Side-chain changes in a nanobody against an ArsR family regulator

The target was an ArsR family transcriptional regulator from the Terrabacteria group. The site considered here combined helical surface, bearing a tryptophan among polar and charged residues, with a short, proline-rich loop.

Target sequence: MVEDQVLDRAYAALADPTRRWVLETLRGGDARITDLAAPLPMTFAGVSRHVGVLESAGLVRREVRGREHWLSLQPDGLAMAQRWIDEQTDFWSTRADALEARLRRTGRGERSDGKSARGRTP

Starting nanobody (VHH) sequence: AVQLQASGGGFVQPGGSLRLSCAASGFTISYYAIGWFRQAPGKEREFVSAISGPPDYALYADSVKGRFTISRDNSKNTVYLQMNSLRAEDTATYYCARLMKFMPDGSGWETGADVWGQGTQVTVSS

Folding the sequences together gives this model.
């Protein structure tokens, strides 16, 4: 499905320390690709491949200004990945809360030997 | 204000160890390449070690390879230089600096640095 391909590209793009660093750096504003490359331990071609992965995932946007290539964060580029994570986290938290409440009502949760029964959503 | 603060120097006997710290304030240290330099009395300042931005490539001067290790702790906004098997010739004032460029072949620090820490003295003597 299209949503699965978008999620795959976003998570694959984020599974690299250099690419995460690029995104963090761009939070401070748009940057020339040459400036992003300056502290990195790779060739410009290597940086360009990382930028291509970020572009293909919809996380950054490139703009040519004269001879300079500028990179900026793509608005809403992480939206689908964030929604998926939020749905998982909300589900997990609801089940944990329901289990905790159940354990309090049927006894004392801390009295158990640390054995946790996997909860059910209330 | 953008600052670097080097610390951890001291007196040590030959064969001993020290760990230098370079703490950044006013900027995120992992966004930059960071280098260590040293200057002994009467000598020119020389390159010791550098660490790049991620994925954290490290370079060392030939004179310290195998004895010194550079690392970065992003949670403390600090770069470290672990110095083992210290020798009398390692005696110097050590400086850390934010590098304007990192070159994997070891040439990048010739273009200089834009932020320098205060020095910390390392003295290796019996």
């Amino acid at each position: 499905m299209v949503e699965d391909q978008v999620l795959d590209r976003a998570y694959a793009a984020l599974a690299d320390p250099t690419r995460r660093w690029v995104l963090e750096t761009l939070r401070g504003g748009d940057a020339r690709i040459t400036d992003l490359a300056a502290p990195l331990p790779m060739t410009f071609a290597g940086v360009s491949r990382h930028v291509g992965v970020l572009e293909s995932a919809g996380l950054v946007r490139r703009e040519v200004r004269g001879r300079e290539h500028w990179l900026s964060l793509q608005p809403d580029g992480l939206a689908m990945a964030q929604r998926w994570i939020d749905e998982q986290t909300d589900f997990w938290s609801t089940r944990a809360d329901a289990l905790e409440a159940r354990l309090r009502r049927t006894g004392r949760g801390e009295r158990s030997d640390g054995k946790s029964a996997r909860g059910r959503t209330p | 204000a953008v600052q670097l603060q080097a610390s951890g120097g001291g007196f040590v006997q030959p064969g001993g160890s020290l760990r230098l710290s370079c703490a950044a304030s006013g900027f995120t240290i992992s966004y930059y390449a960071i280098g260590w330099f040293r200057q002994a009395p009467g000598k020119e300042r020389e390159f010791v070690s550098a660490i790049s931005g991620p994925p954290d490539y490290a370079l060392y001067a030939d004179s310290v390879k195998g004895r010194f290790t550079i690392s970065r702790d992003n949670s403390k906004n600090t770069v470290y230089l672990q110095m083992n098997s210290l020798r009398a010739e390692d005696t110097a004032t050590y400086y850390c600096a934010r590098l304007m460029k990192f070159m994997p072949d070891g040439s990048g620090w010739e273009t200089g640095a834009d932020v320098w820490g205060q020095g910390t003295q390392v003295t290796v003597s019996s």

Residues were numbered sequentially along each chain, without an antibody numbering scheme. All structures and effects on binding were computed, not measured. Each candidate carried one change and was compared with the baseline, the best design up to that point.

The first candidate, Y32I in the binder's CDR1 loop, decreased predicted affinity. It exchanged an aromatic ring for a branched aliphatic side chain, but neither it nor the starting design could be placed reliably on the target, so no contact could explain the result.

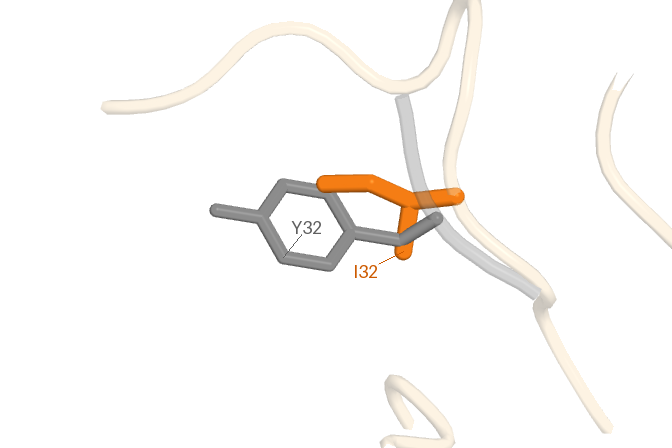
Y32I, with the old binder laid onto the new pose, the old side chain gray and the new one orange; target residues, blue in other close-ups, are too distant to be drawn. These views use one predicted model apiece and draw its polar contacts as dashes; the text goes by what most predictions agree on, which may be fewer bonds.

With F102M in CDR3, predicted affinity also fell. A flexible thioether replaced a rigid ring, and the binding geometry remained uncertain.

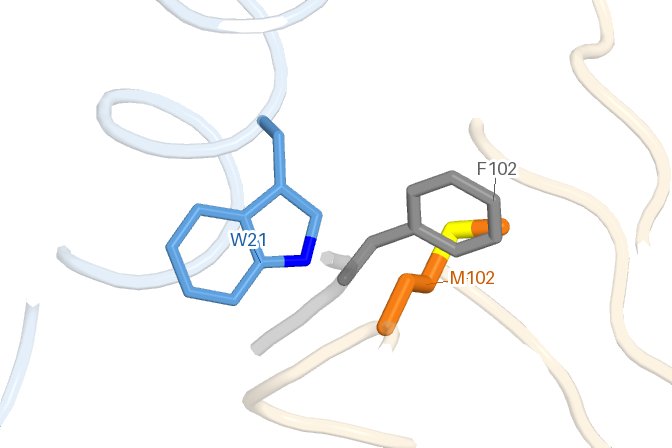
F102M near target Trp21, with the old binder laid onto the new pose.

P54V in CDR2 lowered predicted affinity. Valine allows the backbone more freedom than proline, but there was no trustworthy interface in which to trace the effect.

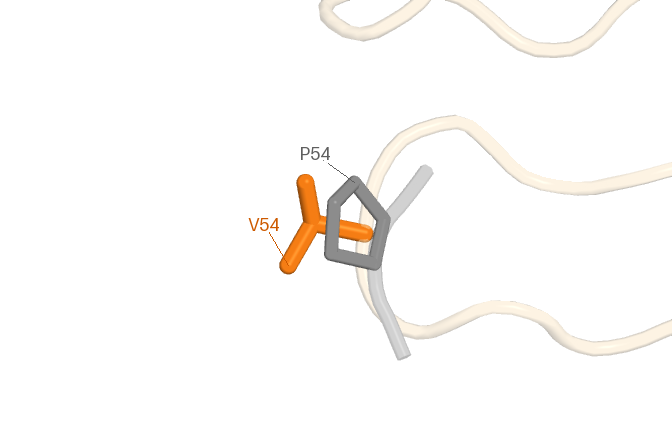
P54V, with the old binder laid onto the new pose and no target residue near enough to draw.

At the same position, P54Y brought another decrease in predicted affinity. The large aromatic side chain left the placement unresolved, and the starting design remained the baseline.

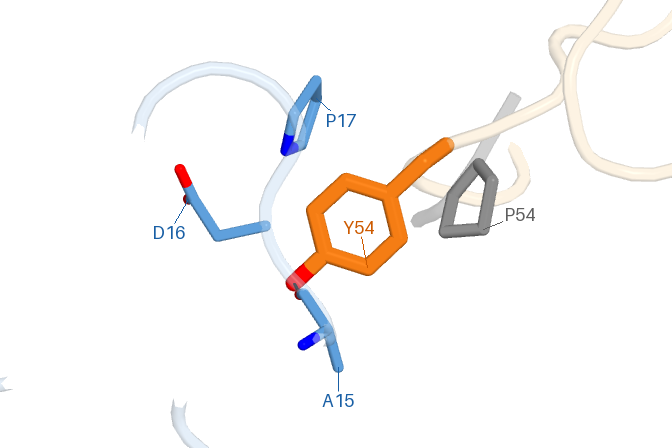
P54Y near target Ala15, Asp16 and Pro17, with the old binder laid onto the new pose.

G53V, next door in CDR2, increased predicted affinity greatly. Where the glycine design had no dependable orientation, this candidate settled onto the target. Binder Val53 rested against target Trp21, Pro39 and Leu40, and its backbone formed a hydrogen bond with that of Pro39. Glycine has no side chain to offer these nonpolar residues, so valine probably supplied a compact anchor between the target's helix and loop. This became the baseline.

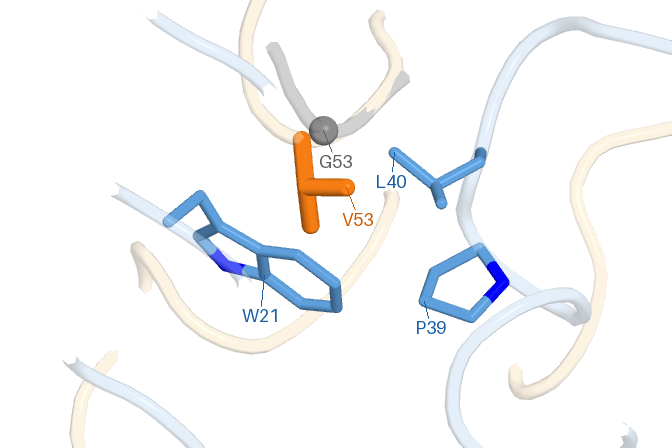
G53V with target Trp21, Pro39 and Leu40.

Predicted affinity decreased with M100W in CDR3. Methionine had only grazed target Ala38 and Pro39, whereas tryptophan pressed against Ala38, and binder Tyr31 gained packing against target Glu24. However, the backbone hydrogen bond between binder Val53 and target Pro39 disappeared. The bulky indole may have shifted the binder at a cost the added packing could not repay.

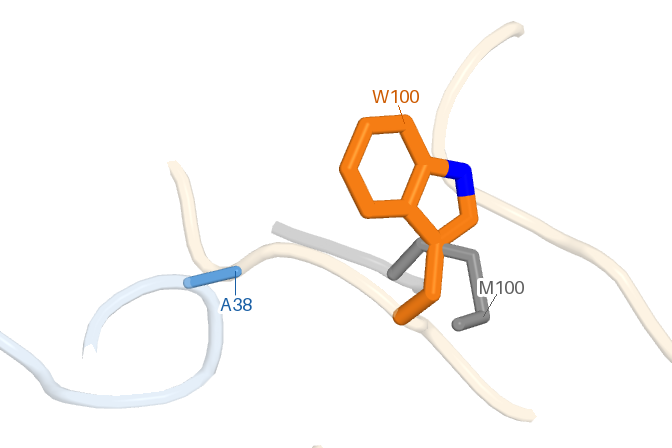
M100W with target Ala38.

Y31F in CDR1 raised predicted affinity. Tyrosine had made only glancing contact with target Trp21, Glu24, Thr25 and Pro39, while phenylalanine sat firmly against Glu24 and Thr25. Even polar residues have carbon surfaces, and the ring may have approached these more easily without a hydroxyl to accommodate. The change joined G53V in the baseline.

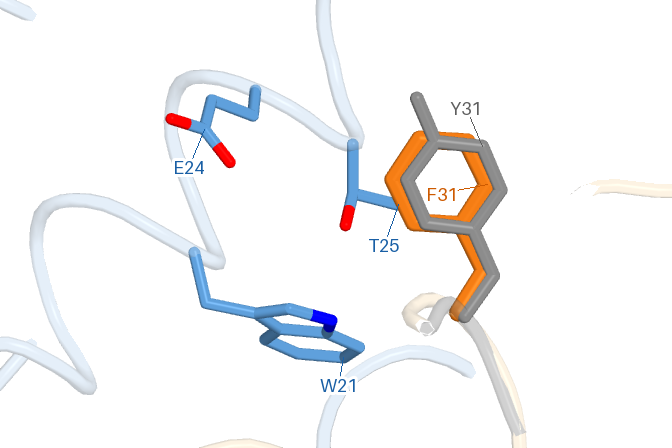
Y31F with target Trp21, Glu24 and Thr25.

The neighboring change S30Y increased predicted affinity further. Serine had reached target Trp21 through a backbone hydrogen bond, which tyrosine kept while laying its side chain against Trp21 and Glu24. Elsewhere, binder Val53 lost its hydrogen bond to target Pro39, and binder Lys101 lost its packing against target Ala38. The added aromatic surface apparently outweighed those losses, and S30Y was carried forward.

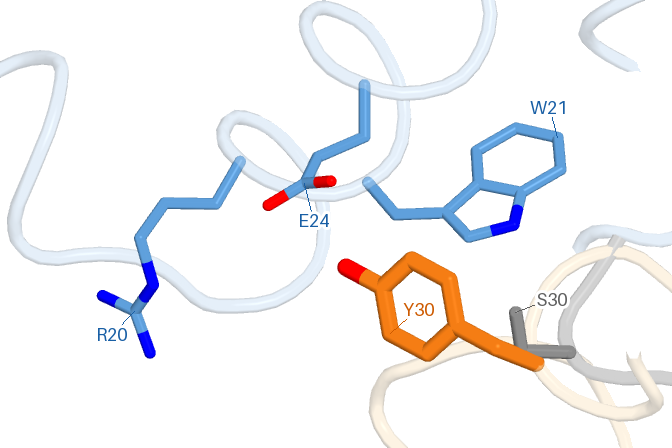
S30Y with target Arg20, Trp21 and Glu24.

Tried again on this baseline, P54V caused a large decrease in predicted affinity. Proline and valine both lay against target Pro17 and Trp21 and made a backbone hydrogen bond to target Thr18, so the contacts did not explain the drop. One possibility is that proline's ring held CDR2 in a shape suited to the site.

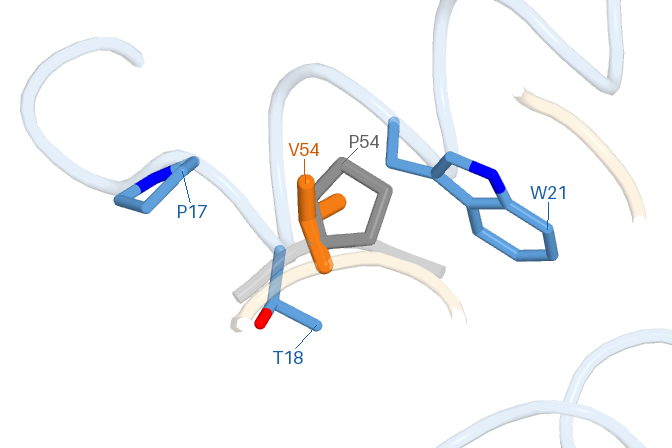
P54V with target Pro17, Thr18 and Trp21.

S52M in CDR2 sent predicted affinity sharply down. The small serine had fitted against target Pro41, but with methionine the binder could no longer be positioned with confidence. There was probably too little room for a long side chain beside the target's loop.

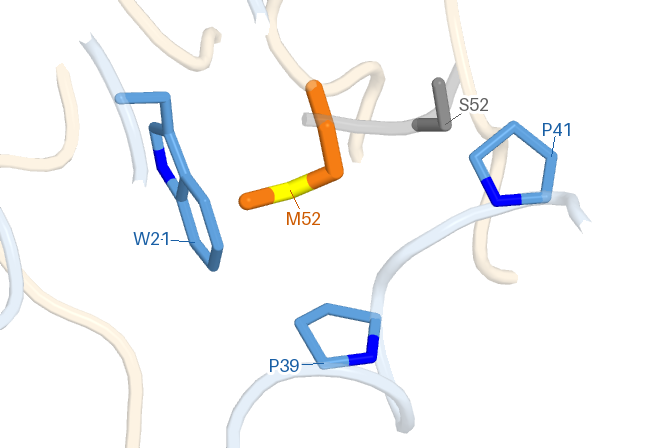
S52M with target Trp21, Pro39 and Pro41.

Back in CDR1, Y30W reduced predicted affinity. Tryptophan preserved tyrosine's backbone hydrogen bond to target Trp21 and its packing against Trp21 and Glu24, but binder Pro104 no longer rested on target Pro41. The larger ring system may have nudged the binder enough to loosen CDR3. Tyrosine stayed.

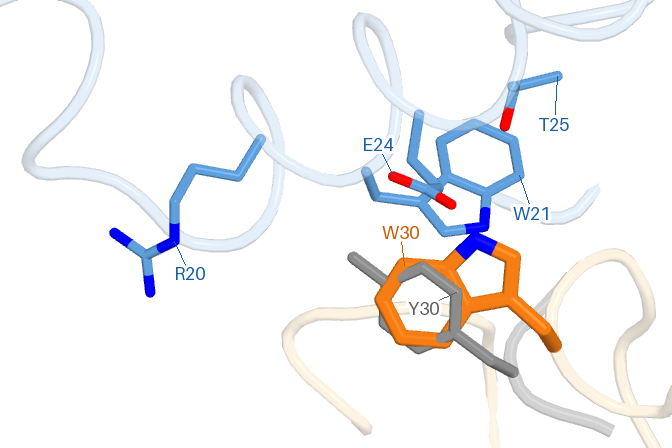
Y30W with target Arg20, Trp21, Glu24 and Thr25.

With V53W, predicted affinity decreased steeply. Valine had nestled among target Trp21, Pro39 and Leu40, whereas the tryptophan candidate had no reliable binding geometry. Taken with the glycine result, this suggested a space of limited size, which glycine left empty and tryptophan overfilled.

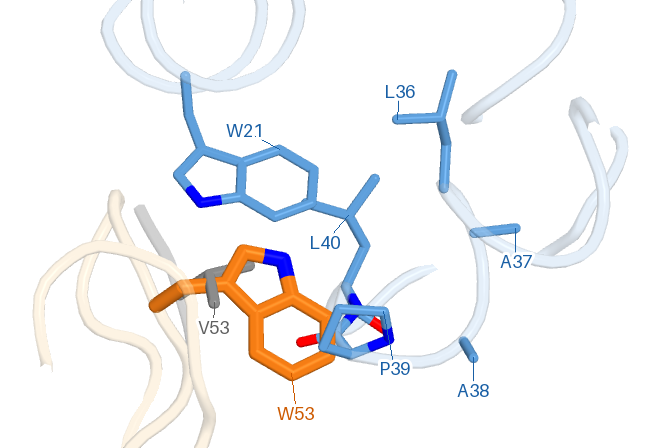
V53W laid onto the earlier design's pose, with target Trp21 and Leu36 through Leu40.

Y57E in CDR2 left predicted affinity essentially unchanged. Glutamate leaned on target Pro41 as tyrosine had. Binder Val53 regained its backbone hydrogen bond with target Pro39, while binder Pro104 lost its packing against Pro41, and these shifts may have offset each other. An aromatic ring seemed dispensable here, but without a clear gain the baseline kept Tyr57.

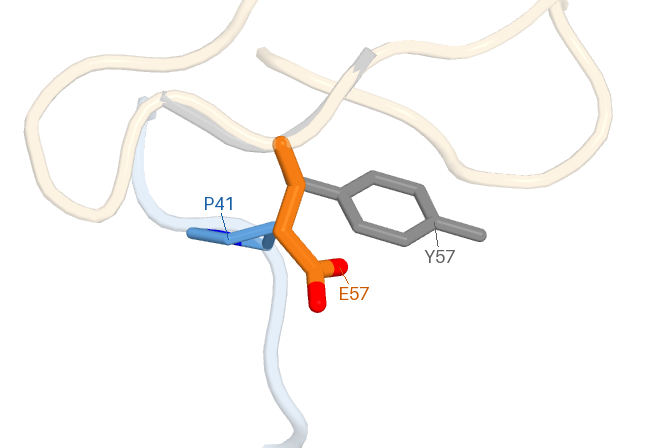
Y57E with target Pro41.

P54I produced a large fall in predicted affinity. Proline's contacts with target Pro17, Thr18 and Trp21 gave way to an uncertain placement of the whole binder. Like valine and tyrosine before it, isoleucine could not stand in for proline, which pointed to a need for proline's shape or rigidity beyond nonpolar surface alone.

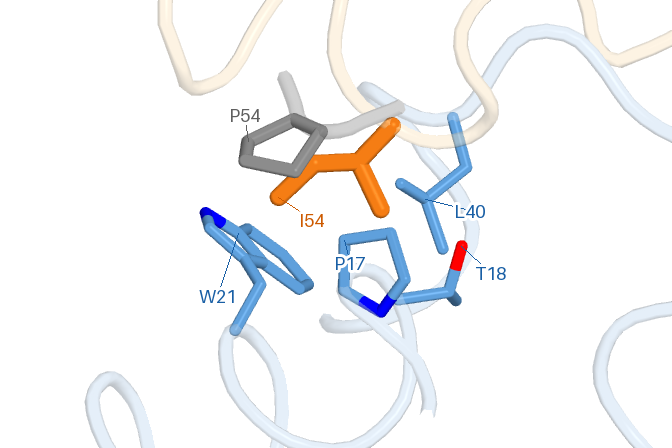
P54I with target Pro17, Thr18, Trp21 and Leu40.

In CDR3, F102I decreased predicted affinity. Phenylalanine had covered target Pro39 and Pro41 while its backbone hydrogen-bonded to that of target Ala38. Isoleucine kept all of this and also reached target Leu40, and binder Lys101 regained its packing against Ala38. These additions did not account for a decrease, but aromatic faces often stack well on proline rings, and a branched chain may have been a poorer match.

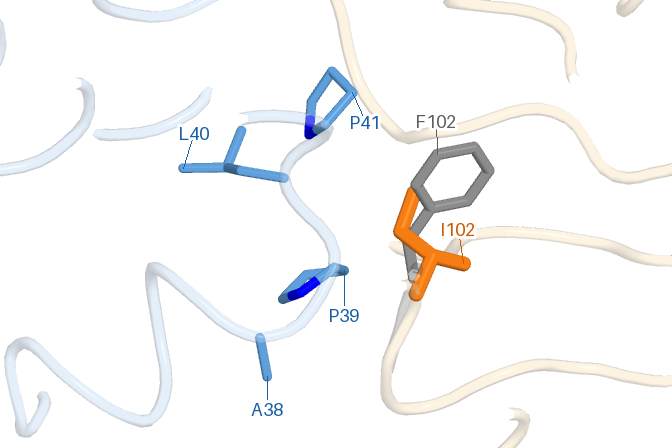
F102I with target Ala38, Pro39, Leu40 and Pro41.

F102W lowered predicted affinity as well. Tryptophan retained the backbone hydrogen bond to target Ala38 and the packing against Pro39 and Pro41, and added Leu40, but binder Pro104 lost its hold on target Pro41. Being aromatic was evidently not enough, and the larger ring may have disturbed the fit of the rest of CDR3.

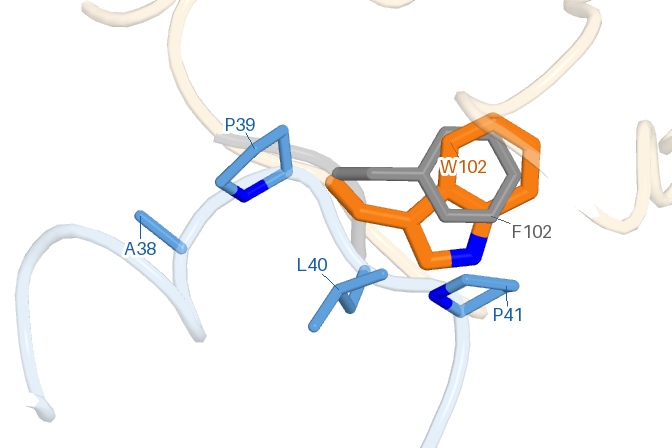
F102W with target Ala38, Pro39, Leu40 and Pro41.

The best design overall combined S30Y, Y31F and G53V. Its predicted affinity was far higher than that of the start, and its interface was modelled with confidence.

Final nanobody sequence: AVQLQASGGGFVQPGGSLRLSCAASGFTIYFYAIGWFRQAPGKEREFVSAISVPPDYALYADSVKGRFTISRDNSKNTVYLQMNSLRAEDTATYYCARLMKFMPDGSGWETGADVWGQGTQVTVSS

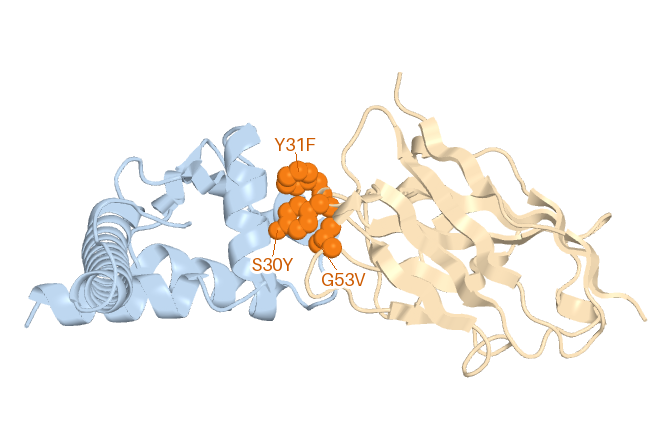
The whole final complex, with the target pale blue, the binder pale orange and the side chains changed by S30Y, Y31F and G53V as orange spheres.

Against this target, the predictions favored closely sized, mostly nonpolar side chains. The largest gain came from a compact valine at binder position 53, set among target Trp21, Pro39 and Leu40. On either side, they preferred a small serine at 52, against target Pro41, and proline at 54, against target Pro17 and Trp21 with a backbone hydrogen bond to Thr18.

Along the target's helix, the favored CDR1 residues were aromatic: tyrosine at 30 for target Trp21 and Glu24, and phenylalanine at 31 for target Glu24 and Thr25. Over the target's loop, phenylalanine did best at 102, covering Pro39 and Pro41 and pairing its backbone with that of Ala38. Binder Pro55, Tyr57 and Pro104 also gathered around target Pro41, and position 57 tolerated glutamate.

The predictions argued against replacing binder Pro54, putting methionine at 52, giving up the ring at 102, or placing tryptophan at 30, 53, 100 or 102. They favored side chains that fitted the available space, even over alternatives that touched more of the target.